Target, the Toprim domain of DNA primase DnaG from Caldivirga maquilingensis: DTVIIVEGRADVVNLIKHGYRNVIAIEGASGGIPKTVIELSRRKTTIAFTDGDRGGEMILRELLKVADIDYIARAPP

Starting antibody Fv (H: heavy, L: light, target residues unprefixed; each chain numbered sequentially): VH: QVQLQESGPGLVKPSQTLSLTCSFSGFFPGMEVISLGWIRQPSGKGLEWLAHIDREDDKYYNPSLKSRLTISKDTSKNQVSLKITSVTAADTAVYFCARVGINRPTVKSWGQGTLVTVSS VL: DIQMTQSTSSLSASVGDRVTITCRASQSIGNYVNWYQQKPGKAVKLLIYWASNLRSGVPSRFSGSGSGTDYTLTISSLQQEDFATYFCQQDYSDSLTFGQGTKLEIK

Computed backbone of the complex, before any changes:
């Protein structure tokens, strides 16, 4: 049982188009990573799928501090 | 599904070095695993954590075994390896690759295990 | 190291029974106790993390409780597929330690 965490809604739509179903956006990183995402990351196998740019790297660092991320994937720039 | 797969020699002679490799394949090309480790179980016995390695290449070893253990990773191959030197019959066990958390070492997923027997 | 003790090595019960498996830590561990199920020929499975939280996909008949040094795993109505060995593990410290295991045998 695997969940994919992405930055925003556009990323969710893109992954759903490619057949992925358990995709959750964390939109608004300025307010920190939502508690529900942190709790979900402990309940499930979790992939952080972020953009390859600086914004994606910042979000990834925050996720790694608070959530139980198992795998990282980076979108091409 | 992402799954962990152990690979090992099956049989190792006493005093030799036991080498194990854990692989995974992911949903996406170029996926990186955050932290993997090794746990073993001698036949009919309990579970013993051996080591784990995180994304920053920090290594954590069971203190009672630390002098004999080397953990390493090869991110280009999506592999984590463990070496155990100077093996004896006490090292006969099923060896599991495991996803071990870096904040709290919860073992979130386990491989199927690979049996290694140390025998002449 | 923090020692985790499962005083019962083997437990027999019937389908439908309520089963409780206990685990004691050598010191208080702040509810940082995990429970695993091991069946022959299958990968070990995380059931409960941090004393009472149910892992996704684990049947709701499994629950965990406890505090301080004393922790329990409960199966509210035992099913045939629950025949397995159950381990507790602390993740309070950086050194993982497991209980010895409790083998649950179905009568």
């Amino acid at each position: 049982d695997t969940v994919i965490i992405v930055e925003g809604r556009a990323d969710v739509v893109n992954l759903i188009k490619h057949g992925y179903r358990n995709v959750i956006a964390i939109e608004g990183a300025s307010g920190g990573i939502p508690k529900t995402v942190i709790e979900l990351s402990r309940r499930k196998t979790t992939i952080a799928f972020t953009d390859g740019d600086r914004g994606g790297e910042m979000i990834l660092r925050e996720l790694l501090k608070v959530a139980d991320i198992d795998y990282i994937a980076r979108a091409p720039p | 599904q992402v799954q962990l797969q152990e690979s090992g020699p099956g049989l190792v002679k006493p005093s030799q070095t036991l080498s194990l490799t854990c692989s995974f394949s992911g949903f996406f090309p170029g996926m990186e695993v955050i932290s993997l480790g090794w746990i073993r179980q001698p036949s009919g016995k309990g579970l013993e954590w051996l080591a784990h390695i995180d994304r920053e290449d920090d290594k954590y070893y069971n203190p009672s075994l630390k002098s004999r253990l080397t953990i390493s990773k090869d991110t280009s191959k999506n592999q984590v390896s463990l070496k155990i030197t100077s093996v004896t019959a006490a090292d006969t066990a099923v060896y599991f690759c495991a996803r071990v958390g870096i904040n709290r070492p919860t073992v979130k997923s386990w491989g199927q295990g690979t049996l290694v027997t140390v025998s002449s | 190291d923090i020692q985790m003790t499962q005083s019962t090595s083997s437990l027999s019960a019937s389908v439908g029974d309520r089963v409780t498996i206990t685990c004691r830590a050598s010191q208080s561990i702040g509810n940082y106790v995990n429970w695993y199920q091991q069946k022959p020929g299958k990968a070990v499975k995380l059931l409960i993390y941090w004393a009472s939280n149910l892992r996704s996909g684990v049947p709701s008949r499994f629950s965990g409780s406890g505090s301080g040094t004393d922790y329990t795993l409960t199966i509210s109505s035992l099913q045939q597929e629950d025949f397995a060995t159950y381990f507790c593990q602390q993740d309070y410290s950086d050194s993982l330690t497991f209980g010895q295991g409790t083998k649950l045998e179905i009568k």

Every structure and binding outcome here comes from computation, not experiment.

## Step 1

H:N103 grazes target residues L64 to A67, while L:R55 hydrogen-bonds to the R42 and R43 backbones and rests against R43 and K44. H:N103L + L:R55Q: keep or toss, binding-wise?

Result: Toss; predicted binding worsens. H:L103 meets A67 and D68, but L:Q55 retains only the R43 bond. Glutamine may lack the necessary reach, though either mutation could be responsible.

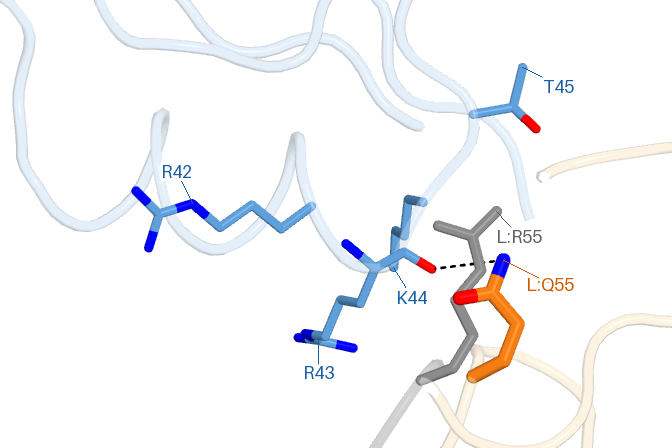
L:R55Q near R42, R43, K44 and T45, with the old side chain gray, the new one orange and target residues blue. Each close-up shows one of several predicted models, with close polar atoms joined by dashes; the discussion ignores those that don't recur across predictions.

## Step 2

H:E32 touches I72 and pairs with its backbone; H:R99, in CDR-H3, forms salt bridges with D68 and D70. How does H:E32V + H:R99N fare against the running best?

Result: It is predicted to fare better and becomes the running best. H:V32 preserves the backbone pairing, and H:N99 hydrogen-bonds to D70. A compact amide may fit here better than arginine, although the mutations are not separated.

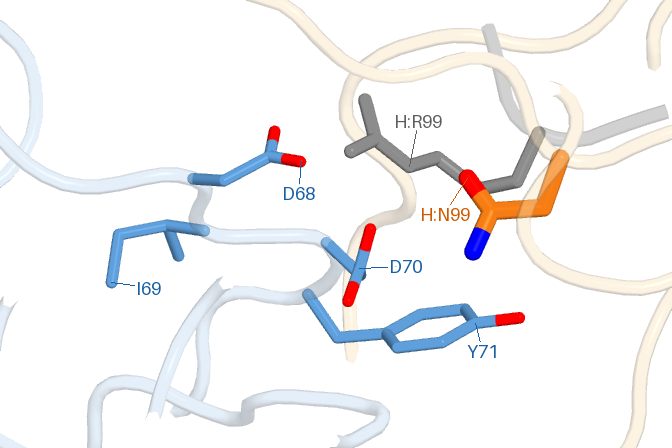
H:R99N beside D68, I69, D70 and Y71.

## Step 3

In CDR-H1, H:F27 nestles against T2, I4, Y20 and I47, and H:I34 against I69, D70 and I72. Does H:F27W + H:I34W bind more tightly or more loosely than the running best?

Result: More loosely, by prediction. H:W27 keeps the same partners, but H:W34 trades I69 for L64, and H:R55 loses L64 and I72. The added bulk may displace neighboring residues.

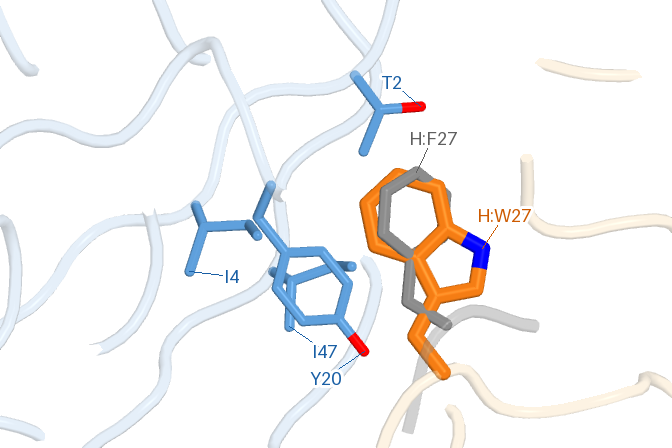
H:F27W among T2, I4, Y20 and I47.

## Step 4

L:S56, in CDR-L2, pairs with the R43 backbone and hydrogen-bonds to K44. If we make L:S56Y, do we lose affinity?

Result: No, predicted affinity is about the same, and the running best stands. Tyrosine keeps the backbone pairing, loses the K44 bond and reaches D1, apparently an even trade.

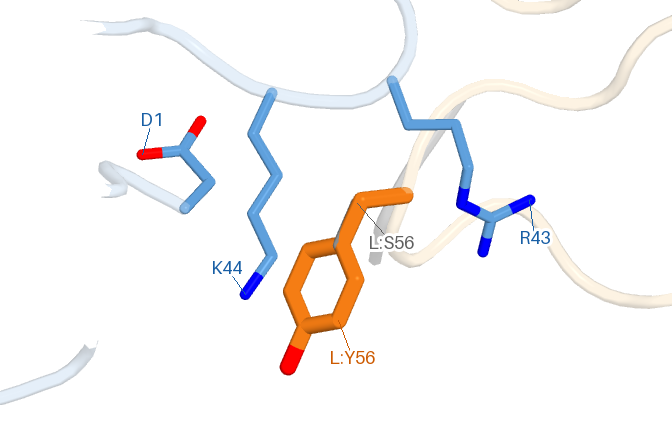
L:S56Y beside D1, R43 and K44.

## Step 5

L:W50, in CDR-L2, lies against R42. L:W50E: keep or toss?

Result: Either; predicted binding is essentially unaffected, and tryptophan stays. Glutamate forms a salt bridge with R42, so charge pairing seems able to replace the aromatic contact.

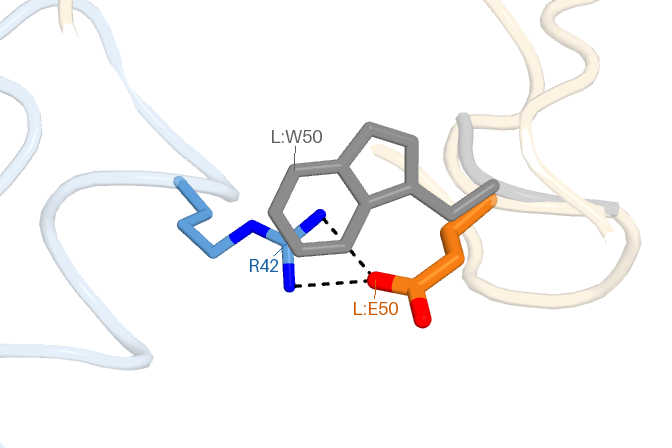
L:W50E next to R42.

## Step 6

The framework residue L:Y49 leans on R42 and R43. How does L:Y49D fare against the running best?

Result: It fares far worse in the prediction. Aspartate only brushes R42, and L:W50 loses that arginine too. Despite its complementary charge, aspartate is probably too short to replace the ring.

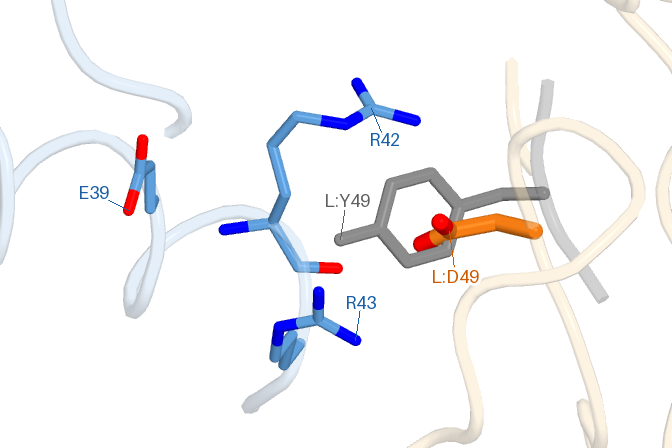
L:Y49D near E39, R42 and R43.

## Step 7

H:V32 and H:I34 pair with the backbones of I72 and D70 respectively, and H:I34 also touches I69 and I72. Does H:V32Y + H:I34Y bind more tightly or more loosely?

Result: Far more loosely, as modelled. The backbone bonds survive, both rings touch I72, and H:Y34 reaches L64. However, H:F27 loses its Y20 bond and H:F28 loses L15, suggesting that the large rings unsettle CDR-H1.

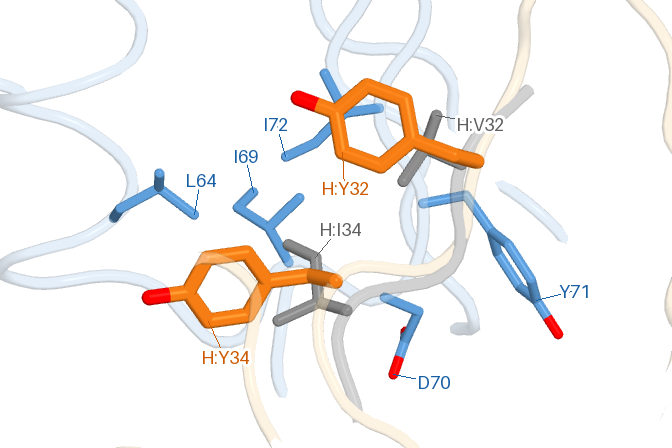
H:V32Y + H:I34Y beside L64 and I69 to I72.

## Step 8

H:I34 sits against I69, D70 and I72. If we make H:I34A, do we lose affinity?

Result: No, we gain predicted affinity, and this becomes the running best. Alanine keeps I69 and the D70 backbone bond, while H:V32 picks up I72 and H:R55 forms a salt bridge with E57. A small side chain probably lets the surrounding loops settle closer.

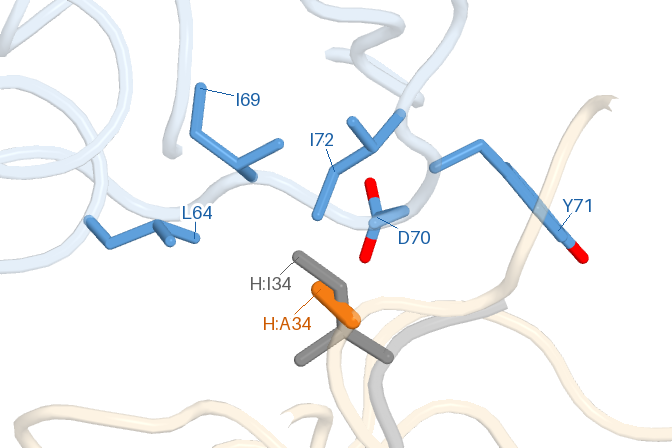
H:I34A beside L64 and I69 to I72.

## Step 9

H:V32 touches I72 and pairs with its backbone, while H:S35 skims D70. H:V32E + H:S35R: keep or toss?

Result: Keep; predicted binding improves, and both enter the running best. The restored H:E32 holds the backbone pairing, and H:R35 still only skims D70. Elsewhere, H:I102 gains L64 and a backbone bond to D68. The mutated residues' own contacts do not explain the improvement.

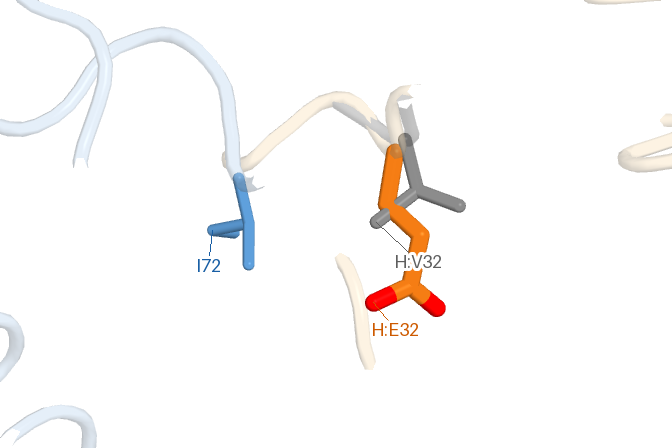
H:V32E next to I72.

## Step 10

H:R55, in CDR-H2, bridges to E57 and touches I72 but lies near the positive R74; L:W50 rests on R42. How does H:R55L + L:W50P fare?

Result: About equally, by prediction, so neither is adopted. H:L55 keeps I72, L:P50 makes a backbone hydrogen bond to R42, and H:E32 bridges to R74. That bridge and reduced repulsion may offset losing E57.

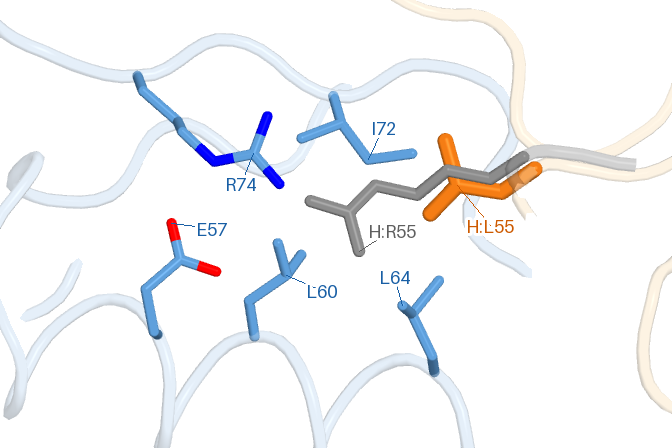
H:R55L among E57, L60, L64, I72 and R74.

## Step 11

H:N99 now contacts D70 and hydrogen-bonds to Y71. Does H:N99R bind more tightly or more loosely?

Result: More loosely, the prediction says. Arginine adds a D70 salt bridge and a T45 hydrogen bond, yet H:K108 loses its K44 backbone bond and H:F27 loses I4. Accommodating the longer side chain seems to cost more than it gains, which supports a role for H:R99N in step 2.

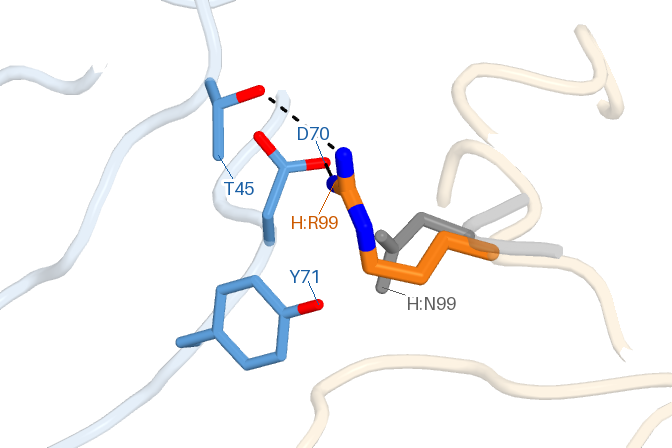
H:N99R beside T45, D70 and Y71.

## Step 12

L:Y49 supports R42 and R43, and L:S56 hydrogen-bonds to K44 and the R43 backbone. If we make L:Y49A + L:S56G, do we lose affinity?

Result: Yes, predicted affinity falls. L:A49 has no consistent contact, and L:G56 merely grazes D1 and R43. Removing the ring and making the backbone more flexible could both contribute.

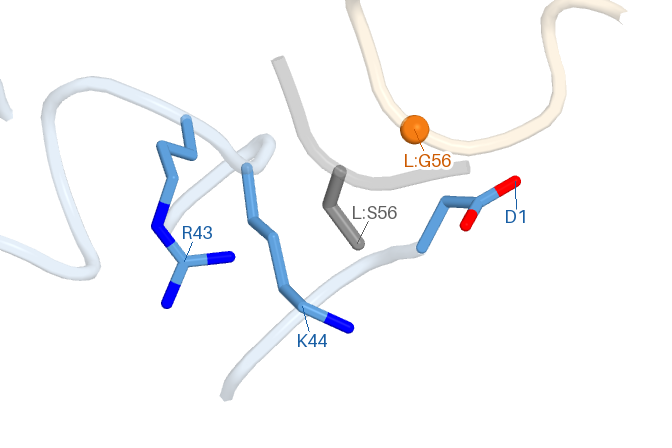
L:S56G near D1, R43 and K44.

## Step 13

H:M31 lies against I47 and Y71, and H:N103 hydrogen-bonds to the K65 backbone. H:M31I + H:N103L: keep or toss?

Result: Either; predicted binding holds level, and the running best stands. H:I31 keeps the same partners, while H:L103 exchanges the bond for contact with V66, A67 and D68. This apparent tolerance points toward L:R55Q as the problem in step 1.

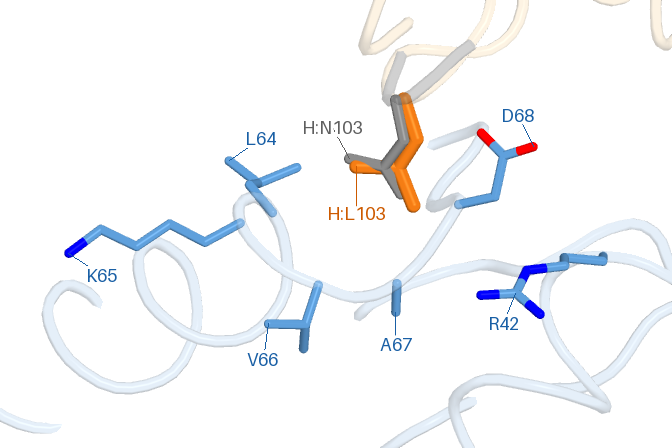
H:N103L near R42 and L64 to D68.

## Step 14

L:Y49 contacts R42 and R43, while L:L54 hardly reaches R43. How does L:Y49D + L:L54Q fare?

Result: It is predicted to fare worse. L:D49 only brushes R42, L:Q54 has no lasting contact, and H:F27 loses I4 and Y20. Given step 6, the missing ring is the likelier cause.

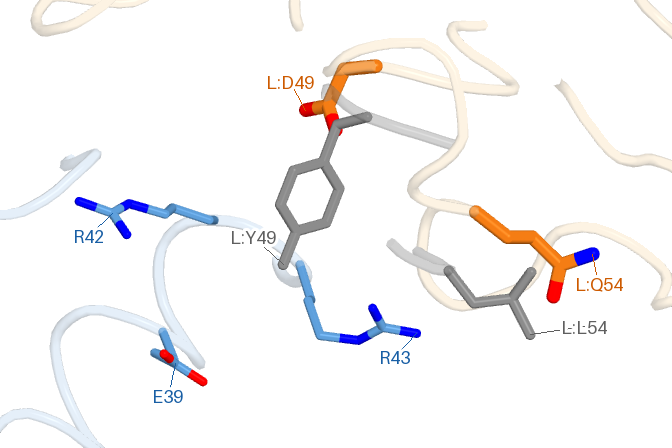
L:Y49D + L:L54Q near E39, R42 and R43.

## Step 15

H:K108, in CDR-H3, bridges to D70 and hydrogen-bonds to the S41, K44 and D68 backbones; L:Y49 rests on R42 and R43. Does H:K108H + L:Y49D bind more tightly or more loosely?

Result: Far more loosely, as computed. H:H108 hydrogen-bonds to D68 and D70 but loses the salt bridge, S41 and K44, while L:D49 again scarcely meets R42. Histidine probably lacks lysine's reach and charge, but L:Y49D alone was already very damaging.

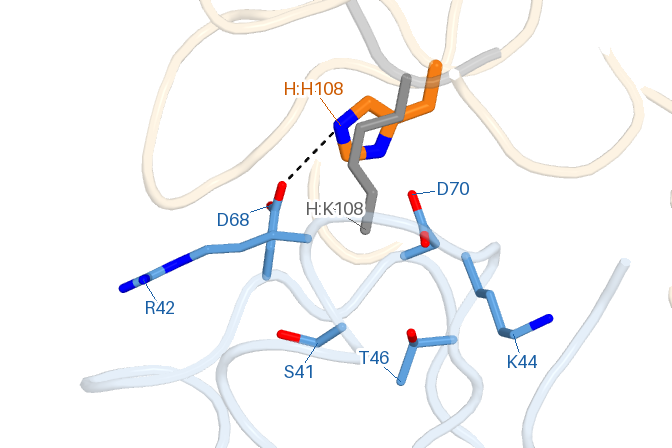
H:K108H among S41, K44, D68 and D70.

## Step 16

H:N99 touches D70 and Y71, whereas H:V100 has no consistent target contact. If we make H:N99R + H:V100L, do we lose affinity?

Result: Yes, predicted affinity falls sharply. Arginine engages T45, D70 and Y71 as in step 11, and H:L100 remains off the target. The larger drop suggests that leucine adds an indirect penalty, perhaps by altering the shape of CDR-H3.

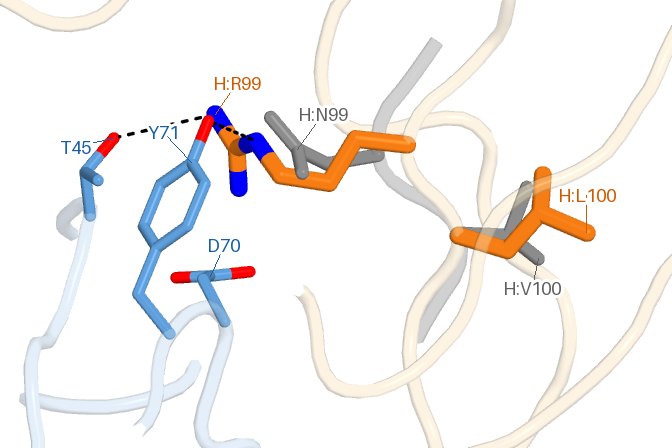
H:N99R + H:V100L near T45, D70 and Y71.

## Step 17

H:S109 grazes T45, while L:R55 bonds to the R42 and R43 backbones and lies along K44. H:S109H + L:R55E: keep or toss?

Result: Toss; predicted binding worsens greatly. H:H109 hydrogen-bonds to Y71, but L:E55 disengages and H:F27 loses I4 and Y20. Glutamate cannot donate hydrogen bonds to backbone carbonyls, a plausible cause, although its effect is not isolated.

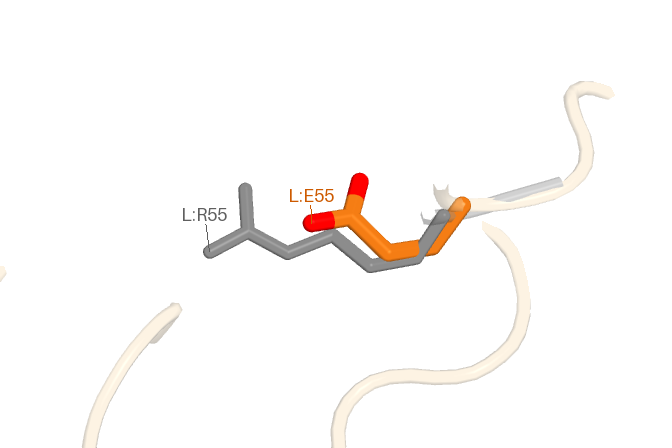
L:R55E, with the old binder laid onto the new pose and no target residue close enough to draw.

## The final design

The overall best comes from step 9. It carries H:I34A + H:S35R + H:R99N and is predicted to bind far better than the start, with a confidently modelled interface.

Final sequence: VH: QVQLQESGPGLVKPSQTLSLTCSFSGFFPGMEVARLGWIRQPSGKGLEWLAHIDREDDKYYNPSLKSRLTISKDTSKNQVSLKITSVTAADTAVYFCANVGINRPTVKSWGQGTLVTVSS VL: DIQMTQSTSSLSASVGDRVTITCRASQSIGNYVNWYQQKPGKAVKLLIYWASNLRSGVPSRFSGSGSGTDYTLTISSLQQEDFATYFCQQDYSDSLTFGQGTKLEIK

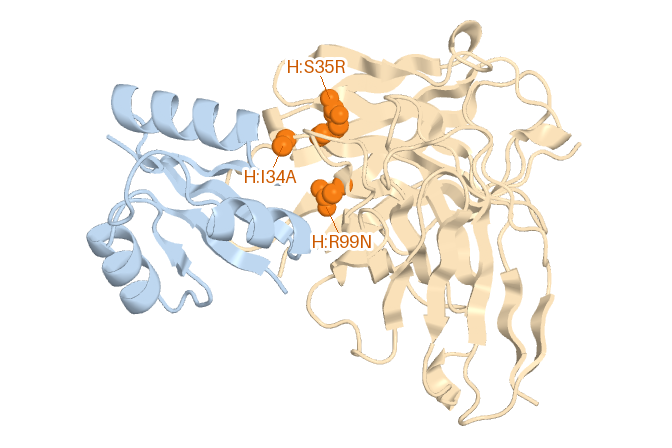
The whole final complex, target pale blue and binder pale orange, with side chains that differ from the start as orange spheres.

## What this target wants

The predictions favor a hydrophobic CDR-H1, with H:F27, H:F28 and H:M31 covering the surface around I4, Y20, I47 and Y71. Positions H:32 and H:34 pair with the target backbone at I72 and D70, and H:34 does best when small. Near D70, the favored arrangement is a compact asparagine at H:99 and a long, positive lysine at H:108. H:R35 belongs to the best design, but its own contribution is unresolved.

Along R42 to K44, the predictions favor an aromatic ring at L:49, a long hydrogen-bond donor at L:55 and preserved backbone pairing at L:56. Position L:50 is more permissive, as H:55 and H:103 also appear to be.

They argue against arginine at H:99 and aspartate at L:49 and, from combined mutations, against large rings at H:34, extra bulk at H:100 and glutamine or glutamate at L:55. Opposite charge alone is a poor guide here, because a side chain must also reach its partner and leave its neighbors' contacts intact.